User: The target is UPF0235 protein Pyrfu_0569 from Pyrolobus fumarii.

Target sequence: MSMEEKIRSILEKHVYDGPGYVDIIVYVKPEQRESKLVLEGDDLVFHTVEPDVAGRPNADLVRYLAQLLNIPTSRVEVVYGTRDTTKRVRIYEVDRDTVIEALVKVLASSEESS

Starting binder: NESENERIIRRLLARIRALRRIRRYLHERFLEAIDAEDDEEAERLFIYMDRLDHILVRLEAEYERRKAAQ

In silico complex, binder last:
Amino acid sequence: MSMEEKIRSILEKHVYDGPGYVDIIVYVKPEQRESKLVLEGDDLVFHTVEPDVAGRPNADLVRYLAQLLNIPTSRVEVVYGTRDTTKRVRIYEVDRDTVIEALVKVLASSEESS
Amino acid sequence: NESENERIIRRLLARIRALRRIRRYLHERFLEAIDAEDDEEAERLFIYMDRLDHILVRLEAEYERRKAAQ
């Protein structure tokens, strides 16, 4: 199984369709050296440089995903897990395949660097 | 004519959608507060969104229960 096929298999448990949106389940780790998405085992994890203060990790996550998908931040919302380390992020007006391809690309790059 | 259960489901969905619109507005204000480095306002909005999420969880669960029972 290729690295990309393995990543797609893991993302099956983290990416969900809804009417007019796609949701991503992501685990957030604050105070990291670099803001990036990685796979840690079967978990999709967002490392953020931000301290866990005033919801700064949530804001960094929103901006990171908006930039990754080349969409306005107004189309990205943390809809559940406001205070939790595991968060549900809703991305409006994109399709599932677009989100999956962007995630595969960035996660494959992260795995290559490890 | 819509049944009583169908009416309850419709009203519940309308309430969920209205609260989701408010939540999205608050989320935008939260991002703006972070950009302005206004940690007090960001924290206030963060707490309010968290409280609204508790309401939404209950309403969405009730909606799903009623839909499944149809």

All structures and outcomes here are computed predictions, untested by experiment.

What happens with binder mutations R23W, E28S, L31D and V57M?

Reply: In helix 1, R23 bonds to target E77, V78 and T82, E28 touches target S74, and L31 rests on target A59 and V62. In helix 2, V57 meets target Y80. Computed binding goes down sharply, and no reliable pose emerges. Placing a charge against a hydrophobic patch may contribute. The start remains the running best.

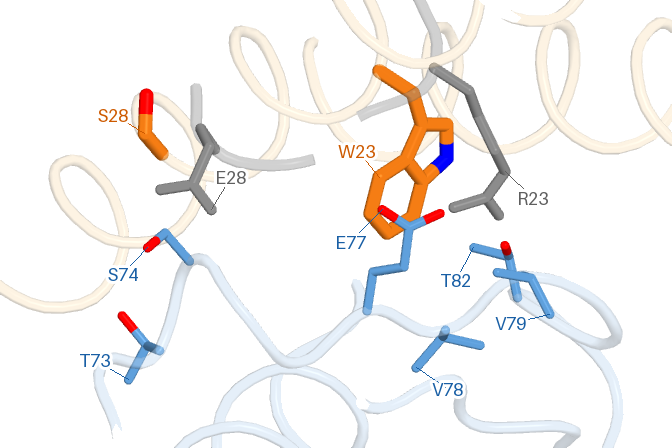
R23W and E28S near target S74 and E77, with old side chains gray, new ones orange and target residues blue. Only one of the repeated predictions is pictured each time, with dashes for its possible hydrogen bonds; the text counts only contacts that most of the models share.

User: What about R20Y, L31R and I47V?

Reply: R20 hydrogen-bonds to the target's V79 backbone, L31 covers that patch, and I47 grazes target R83. The predicted effect is strongly negative. The binder has no dependable placement, perhaps because the patch suits neither charge.

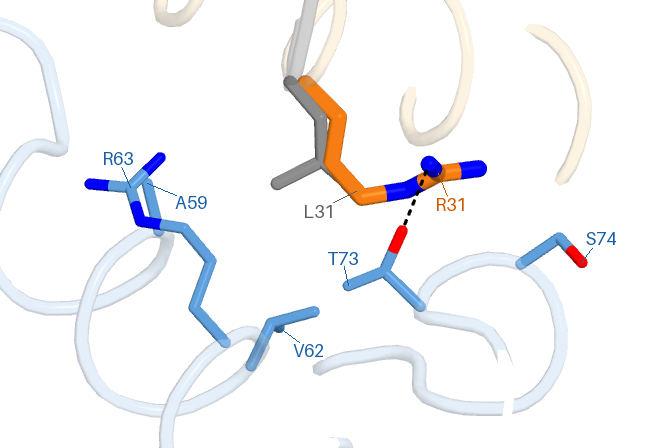
L31R near target A59, V62 and R63.

User: And F30Y, D53M and L56Y?

Reply: F30 lies against target G55 and A59, D53 hydrogen-bonds to target T82, and L56 has no lasting partner. The modelled interface deteriorates badly. Y30 bonds to the target backbone, Y56 bonds to target R90, and M53 meets target V79, Y80 and T82. However, binder R20 and R23 lose hydrogen bonds, which may outweigh these additions.

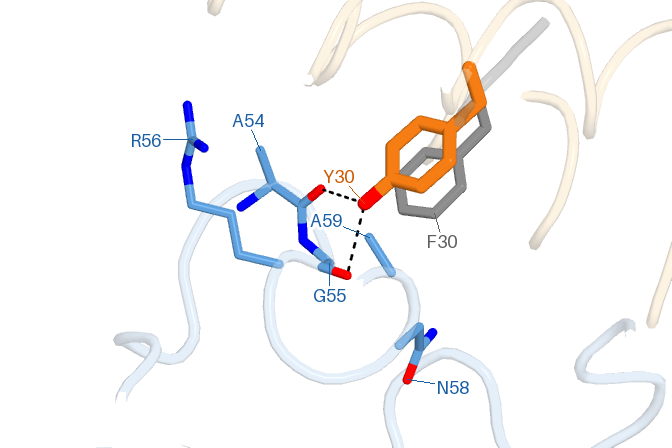
F30Y beside target A54, G55 and A59.

User: How do E28Q, A42I and E43D fare?

Reply: E28 touches target S74, A42 skims target A54, and E43 forms a salt bridge with target R83. This is a much poorer predicted binder. Q28 loses its contact, I42 presses on target G55 and A59, and D43 pairs with target R56 instead. Extra bulk and a shorter acid may seat helix 2 less well.

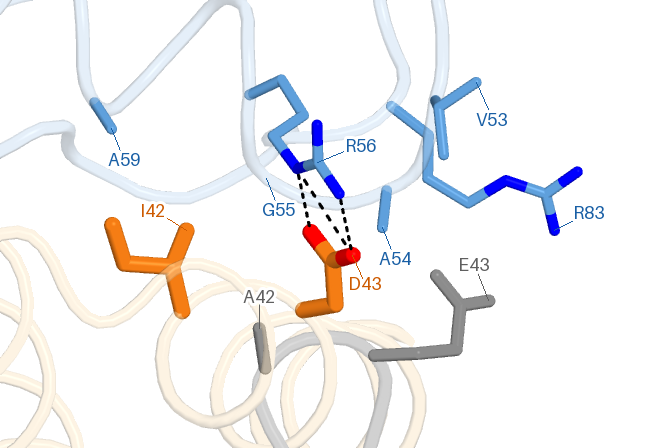
E43D and A42I near target A54, R56 and R83.

User: What follows from R24E, A42M, I47V and D50A?

Reply: R24 bonds to the target's S74 backbone and lies against its E77 and Y92. A42 and I47 make glancing contacts, while D50 pairs with target R83. The step is expected to reduce affinity greatly. M42 reaches target R56, A50 cannot form the salt bridge, and E24 hardly meets target E77, which plausibly repels it.

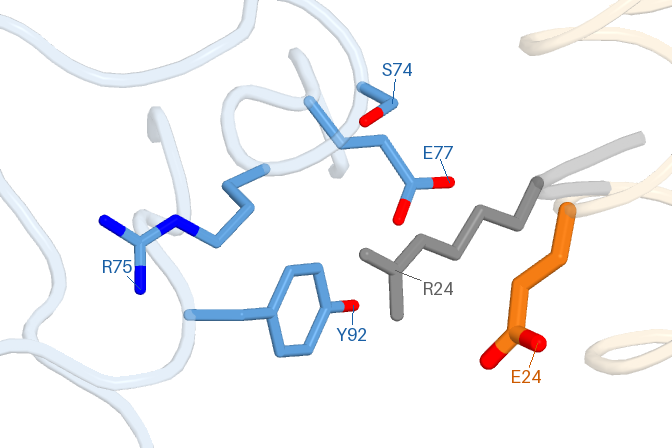
R24E near target S74, E77 and Y92.

User: What about L31F, A42P and D50F?

Reply: L31 sits on target A59 and V62, A42 brushes target A54, and D50 pairs with target R83. Computed binding goes down steeply. The new residues keep those neighbours, but the salt bridge disappears and binder E28, F30 and I34 lose contacts. The larger F31 may shift helix 1, or proline may disturb helix 2.

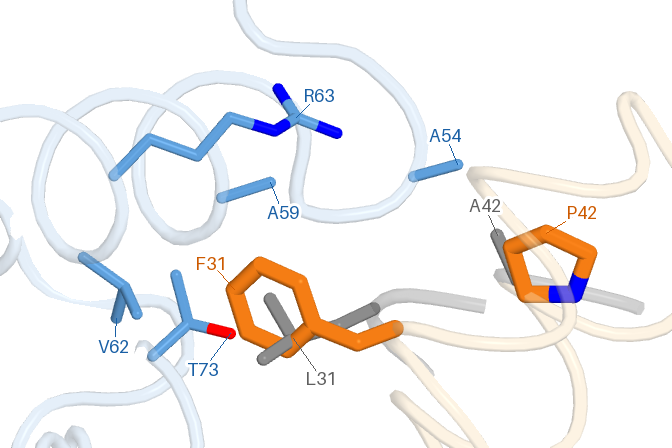
L31F and A42P near target A54, A59 and V62.

User: And F46N, I47R and V57K?

Reply: In helix 2, F46 lies against target G55, T82 and R83, I47 grazes target R83, and V57 touches target Y80. The modelled interface improves, making this the running best. N46 hydrogen-bonds to the target's A54 backbone, while R47 and K57 find no steady partners. A small amide may suit that backbone better than a ring, though no mutation is isolated.

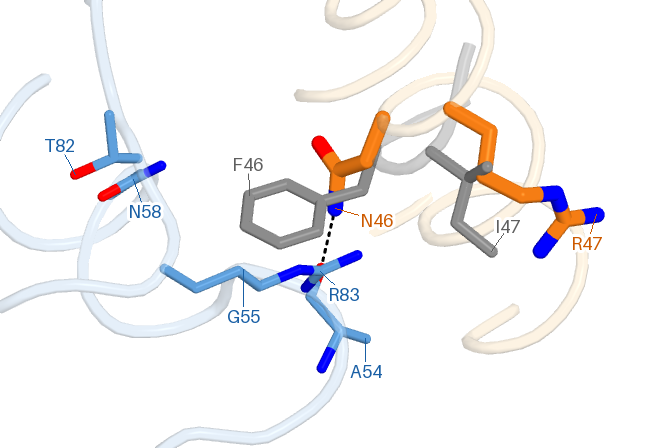
F46N and I47R near target A54, T82 and R83.

User: On that design, what do R24W, F30M, D39L and A42E do?

Reply: R24 bonds to target S74, F30 covers target G55, N58 and A59, D39 pairs with target R56, and A42 skims target A54. The predicted effect is heavily negative, with no trustworthy pose. Removing polar links at both ends of the interface could be responsible.

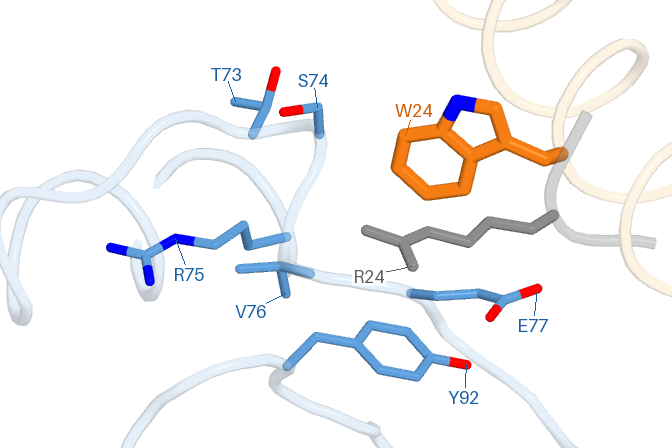
R24W near target S74, E77 and Y92.

User: How about R47I, R51D and E60D?

Reply: None of these helix 2 residues holds a steady target contact. Computed binding is about unchanged, so the running best stays. I47 only brushes target R83, and the others remain free, which probably explains the tolerance.

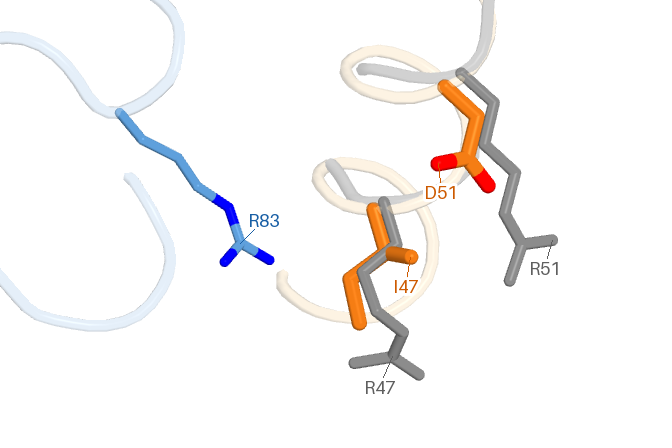
R47I and R51D with target R83.

User: What comes of R20Y, D35T, D39N and D53M?

Reply: R20 sits near the like-charged target R90, D35 and D39 pair with target R63 and R56 respectively, and D53 grazes target V79. The result is a poorer predicted binder. Y20 and M53 make little contact, T35 has no partner, and N39 hydrogen-bonds to target R56. Losing both salt bridges may be the cost.

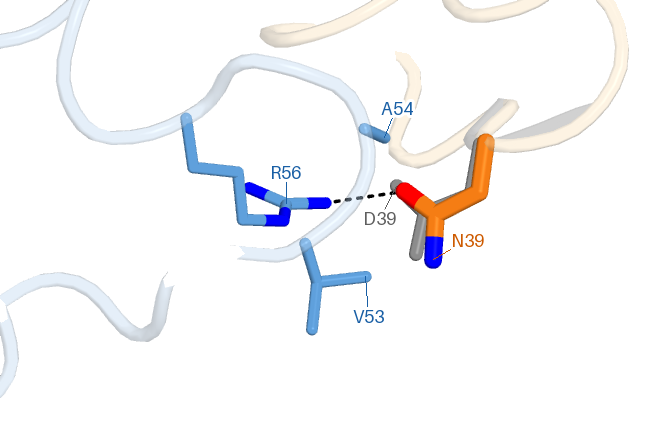
D39N near target A54 and R56.

User: And R24F, F30Y and D50G?

Reply: R24 bonds to the target's S74 backbone, F30 rests on target G55, N58 and A59, and D50 skims target R83. This step is expected to reduce affinity. F24 still lies against target E77 and Y92 but lacks the hydrogen bond, and G50 hardly touches the target. A new bond from Y30 to target G55 apparently fails to compensate.

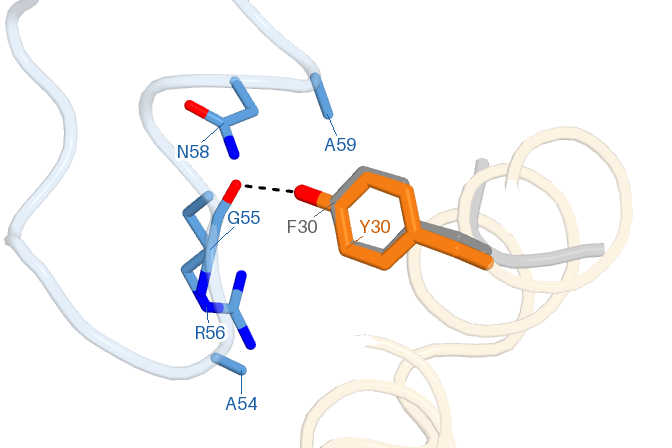
F30Y near target G55, N58 and A59.

User: What happens with R24F, H27E, D35E and E43Q?

Reply: R24 and H27 bond to the target backbone at S74 and V78, while D35 and E43 pair with target R63 and R83. The modelled interface deteriorates severely, leaving no convincing pose. An acid beside target E77 is one plausible cause, alongside the loss of polar links.

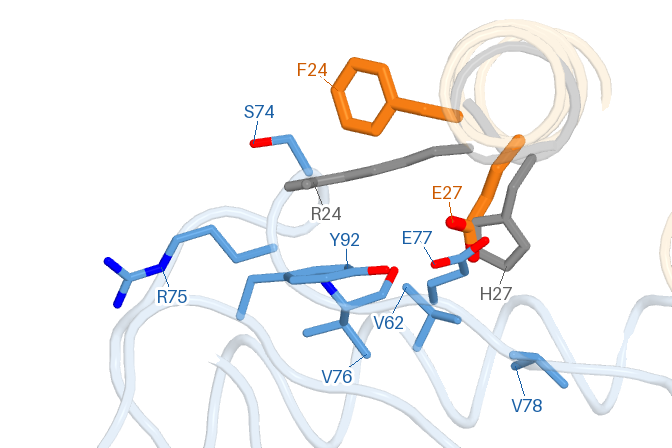
H27E and R24F near target S74, E77 and V78.

User: What about M49L, D50G and E60D?

Reply: M49 and E60 lack steady partners, and D50 just grazes target R83. The predicted effect is neutral, and the mutations are not kept. L49 meets target T82 and D60 bonds to target Y80, but binder N46 loses its backbone bond, so gains and losses may cancel.

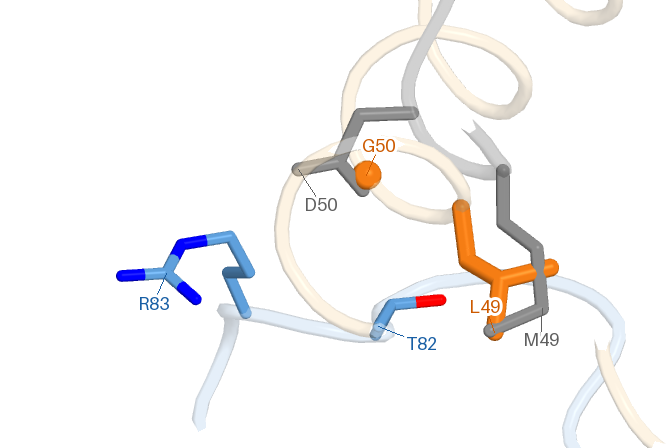
D50G and M49L near target T82 and R83.

User: How do R20L, R23M, E28I and A42M fare?

Reply: R20 neighbours target R90, R23 bonds to target E77 and V78, E28 touches target S74, and A42 skims target A54. Computed binding goes far down. M42 rests on target A54, but the other replacements make little or no contact, and binder L31 leaves its patch. Helix 1 may need polar links to stay aligned.

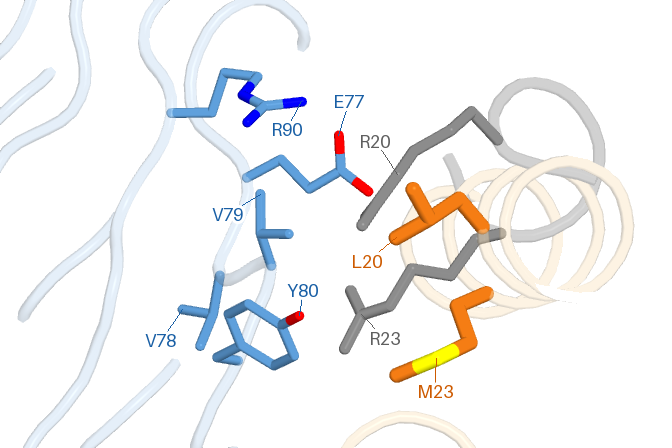
R23M and R20L near target E77, V79 and R90.

User: And A18P, R23H, R47I and R51D?

Reply: Only R23 has steady contacts, pairing with target E77, bonding to the target's V78 backbone and touching its V79. This is a better predicted binder and becomes the running best. H23 hydrogen-bonds to target E77, as does the backbone of binder R24, and binder R20 regains its bond to target V79.

R47I and R51D appear in an earlier neutral step, which points toward R23H or A18P without separating them. Compact histidine may let the helix settle closer. P18 has no steady partner, so contacts cannot explain any role it has.

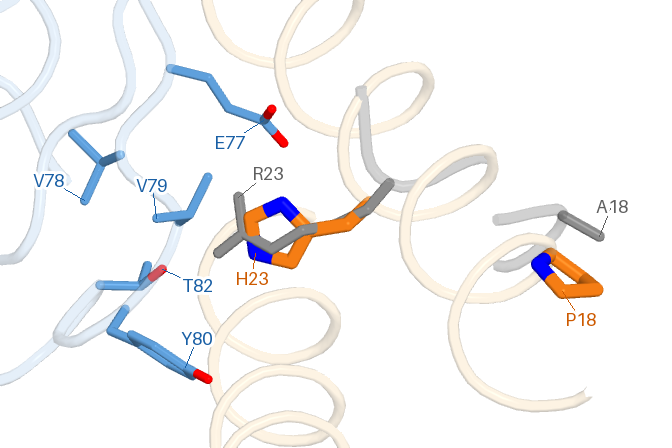
R23H and A18P with target E77, V78 and V79.

User: From there, what do H23F, L31I and A42L do?

Reply: H23 bonds to target E77, L31 covers target A59 and V62, and A42 brushes target A54. The step is expected to reduce affinity substantially. F23 keeps contact but cannot make that hydrogen bond, I31 moves to target T73, and L42 rests on target A54. Polarity at binder position 23 and shape at 31 may both matter.

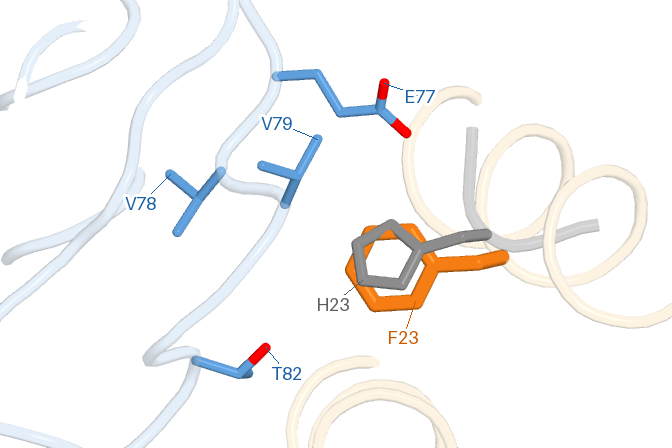
H23F beside target E77, V78 and V79.

User: What about R20K, L56A and K57R?

Reply: R20 bonds to the target's V79 backbone, while L56 grazes target Y80 and K57 leans on it. The modelled interface deteriorates. R57 keeps that contact and A56 has none, while K20 loses the bond yet stays near target R90. Lysine may retain the repulsion without arginine's reach.

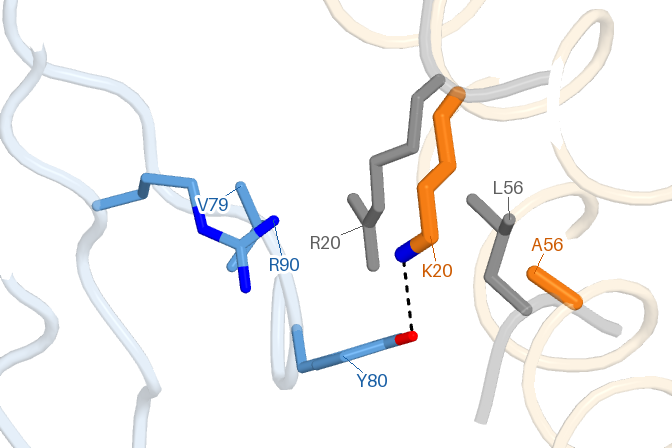
R20K and L56A near target V79, Y80 and R90.

User: And E28Q, D50S and K57A?

Reply: The old residues touch target S74, R83 and Y80, respectively. Computed binding holds about level, and the running best stays. Each replacement keeps its neighbour, suggesting these contacts need no charge. Binder D35 also loses its salt bridge to target R63 without an evident net cost.

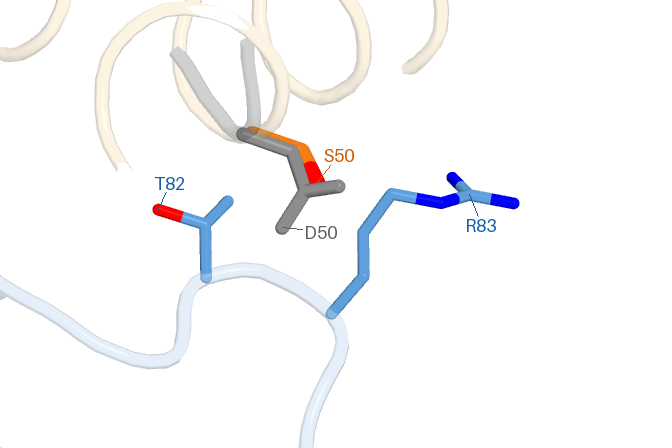
D50S beside target T82 and R83.

User: Which design is best overall?

Reply: The best predicted binder carries A18P, R23H, F46N, R51D and V57K, with position 47 back to isoleucine. Its interface is modelled with confidence.

Sequence: NESENERIIRRLLARIRPLRRIHRYLHERFLEAIDAEDDEEAERLNIYMDDLDHILKRLEAEYERRKAAQ

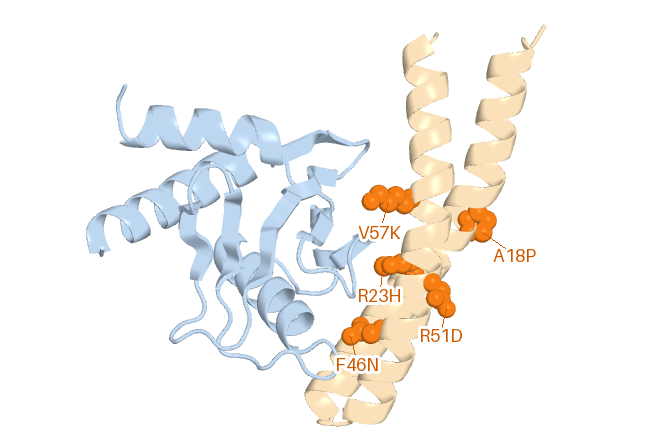
The whole complex, with the target pale blue, the binder pale orange and side chains that differ from the start as orange spheres.

User: What does this target want from a binder?

Reply: Because mutations come in groups, each position's preference is an inference. On helix 1, the predictions favor hydrogen-bonding side chains along the target's S74 to V79 stretch: arginine at 20 and 24, and histidine at 23 and 27. They also favor hydrophobic F30 and L31 against the target surface around A59.

On helix 2, they favor acidic D39 and E43 facing target R56 and R83, a small alanine at 42, and a polar asparagine at 46 near the target's A54 backbone. Binder positions 47, 49, 50, 51, 57 and 60 tolerate some variation.

The predictions argue against nonpolar replacements at binder positions 23 and 24, acids facing target E77, tyrosine at 30, bulk at 42, and a charge or altered shape at 31. Added contacts seem to help little when they displace the existing bonds to the target's backbone.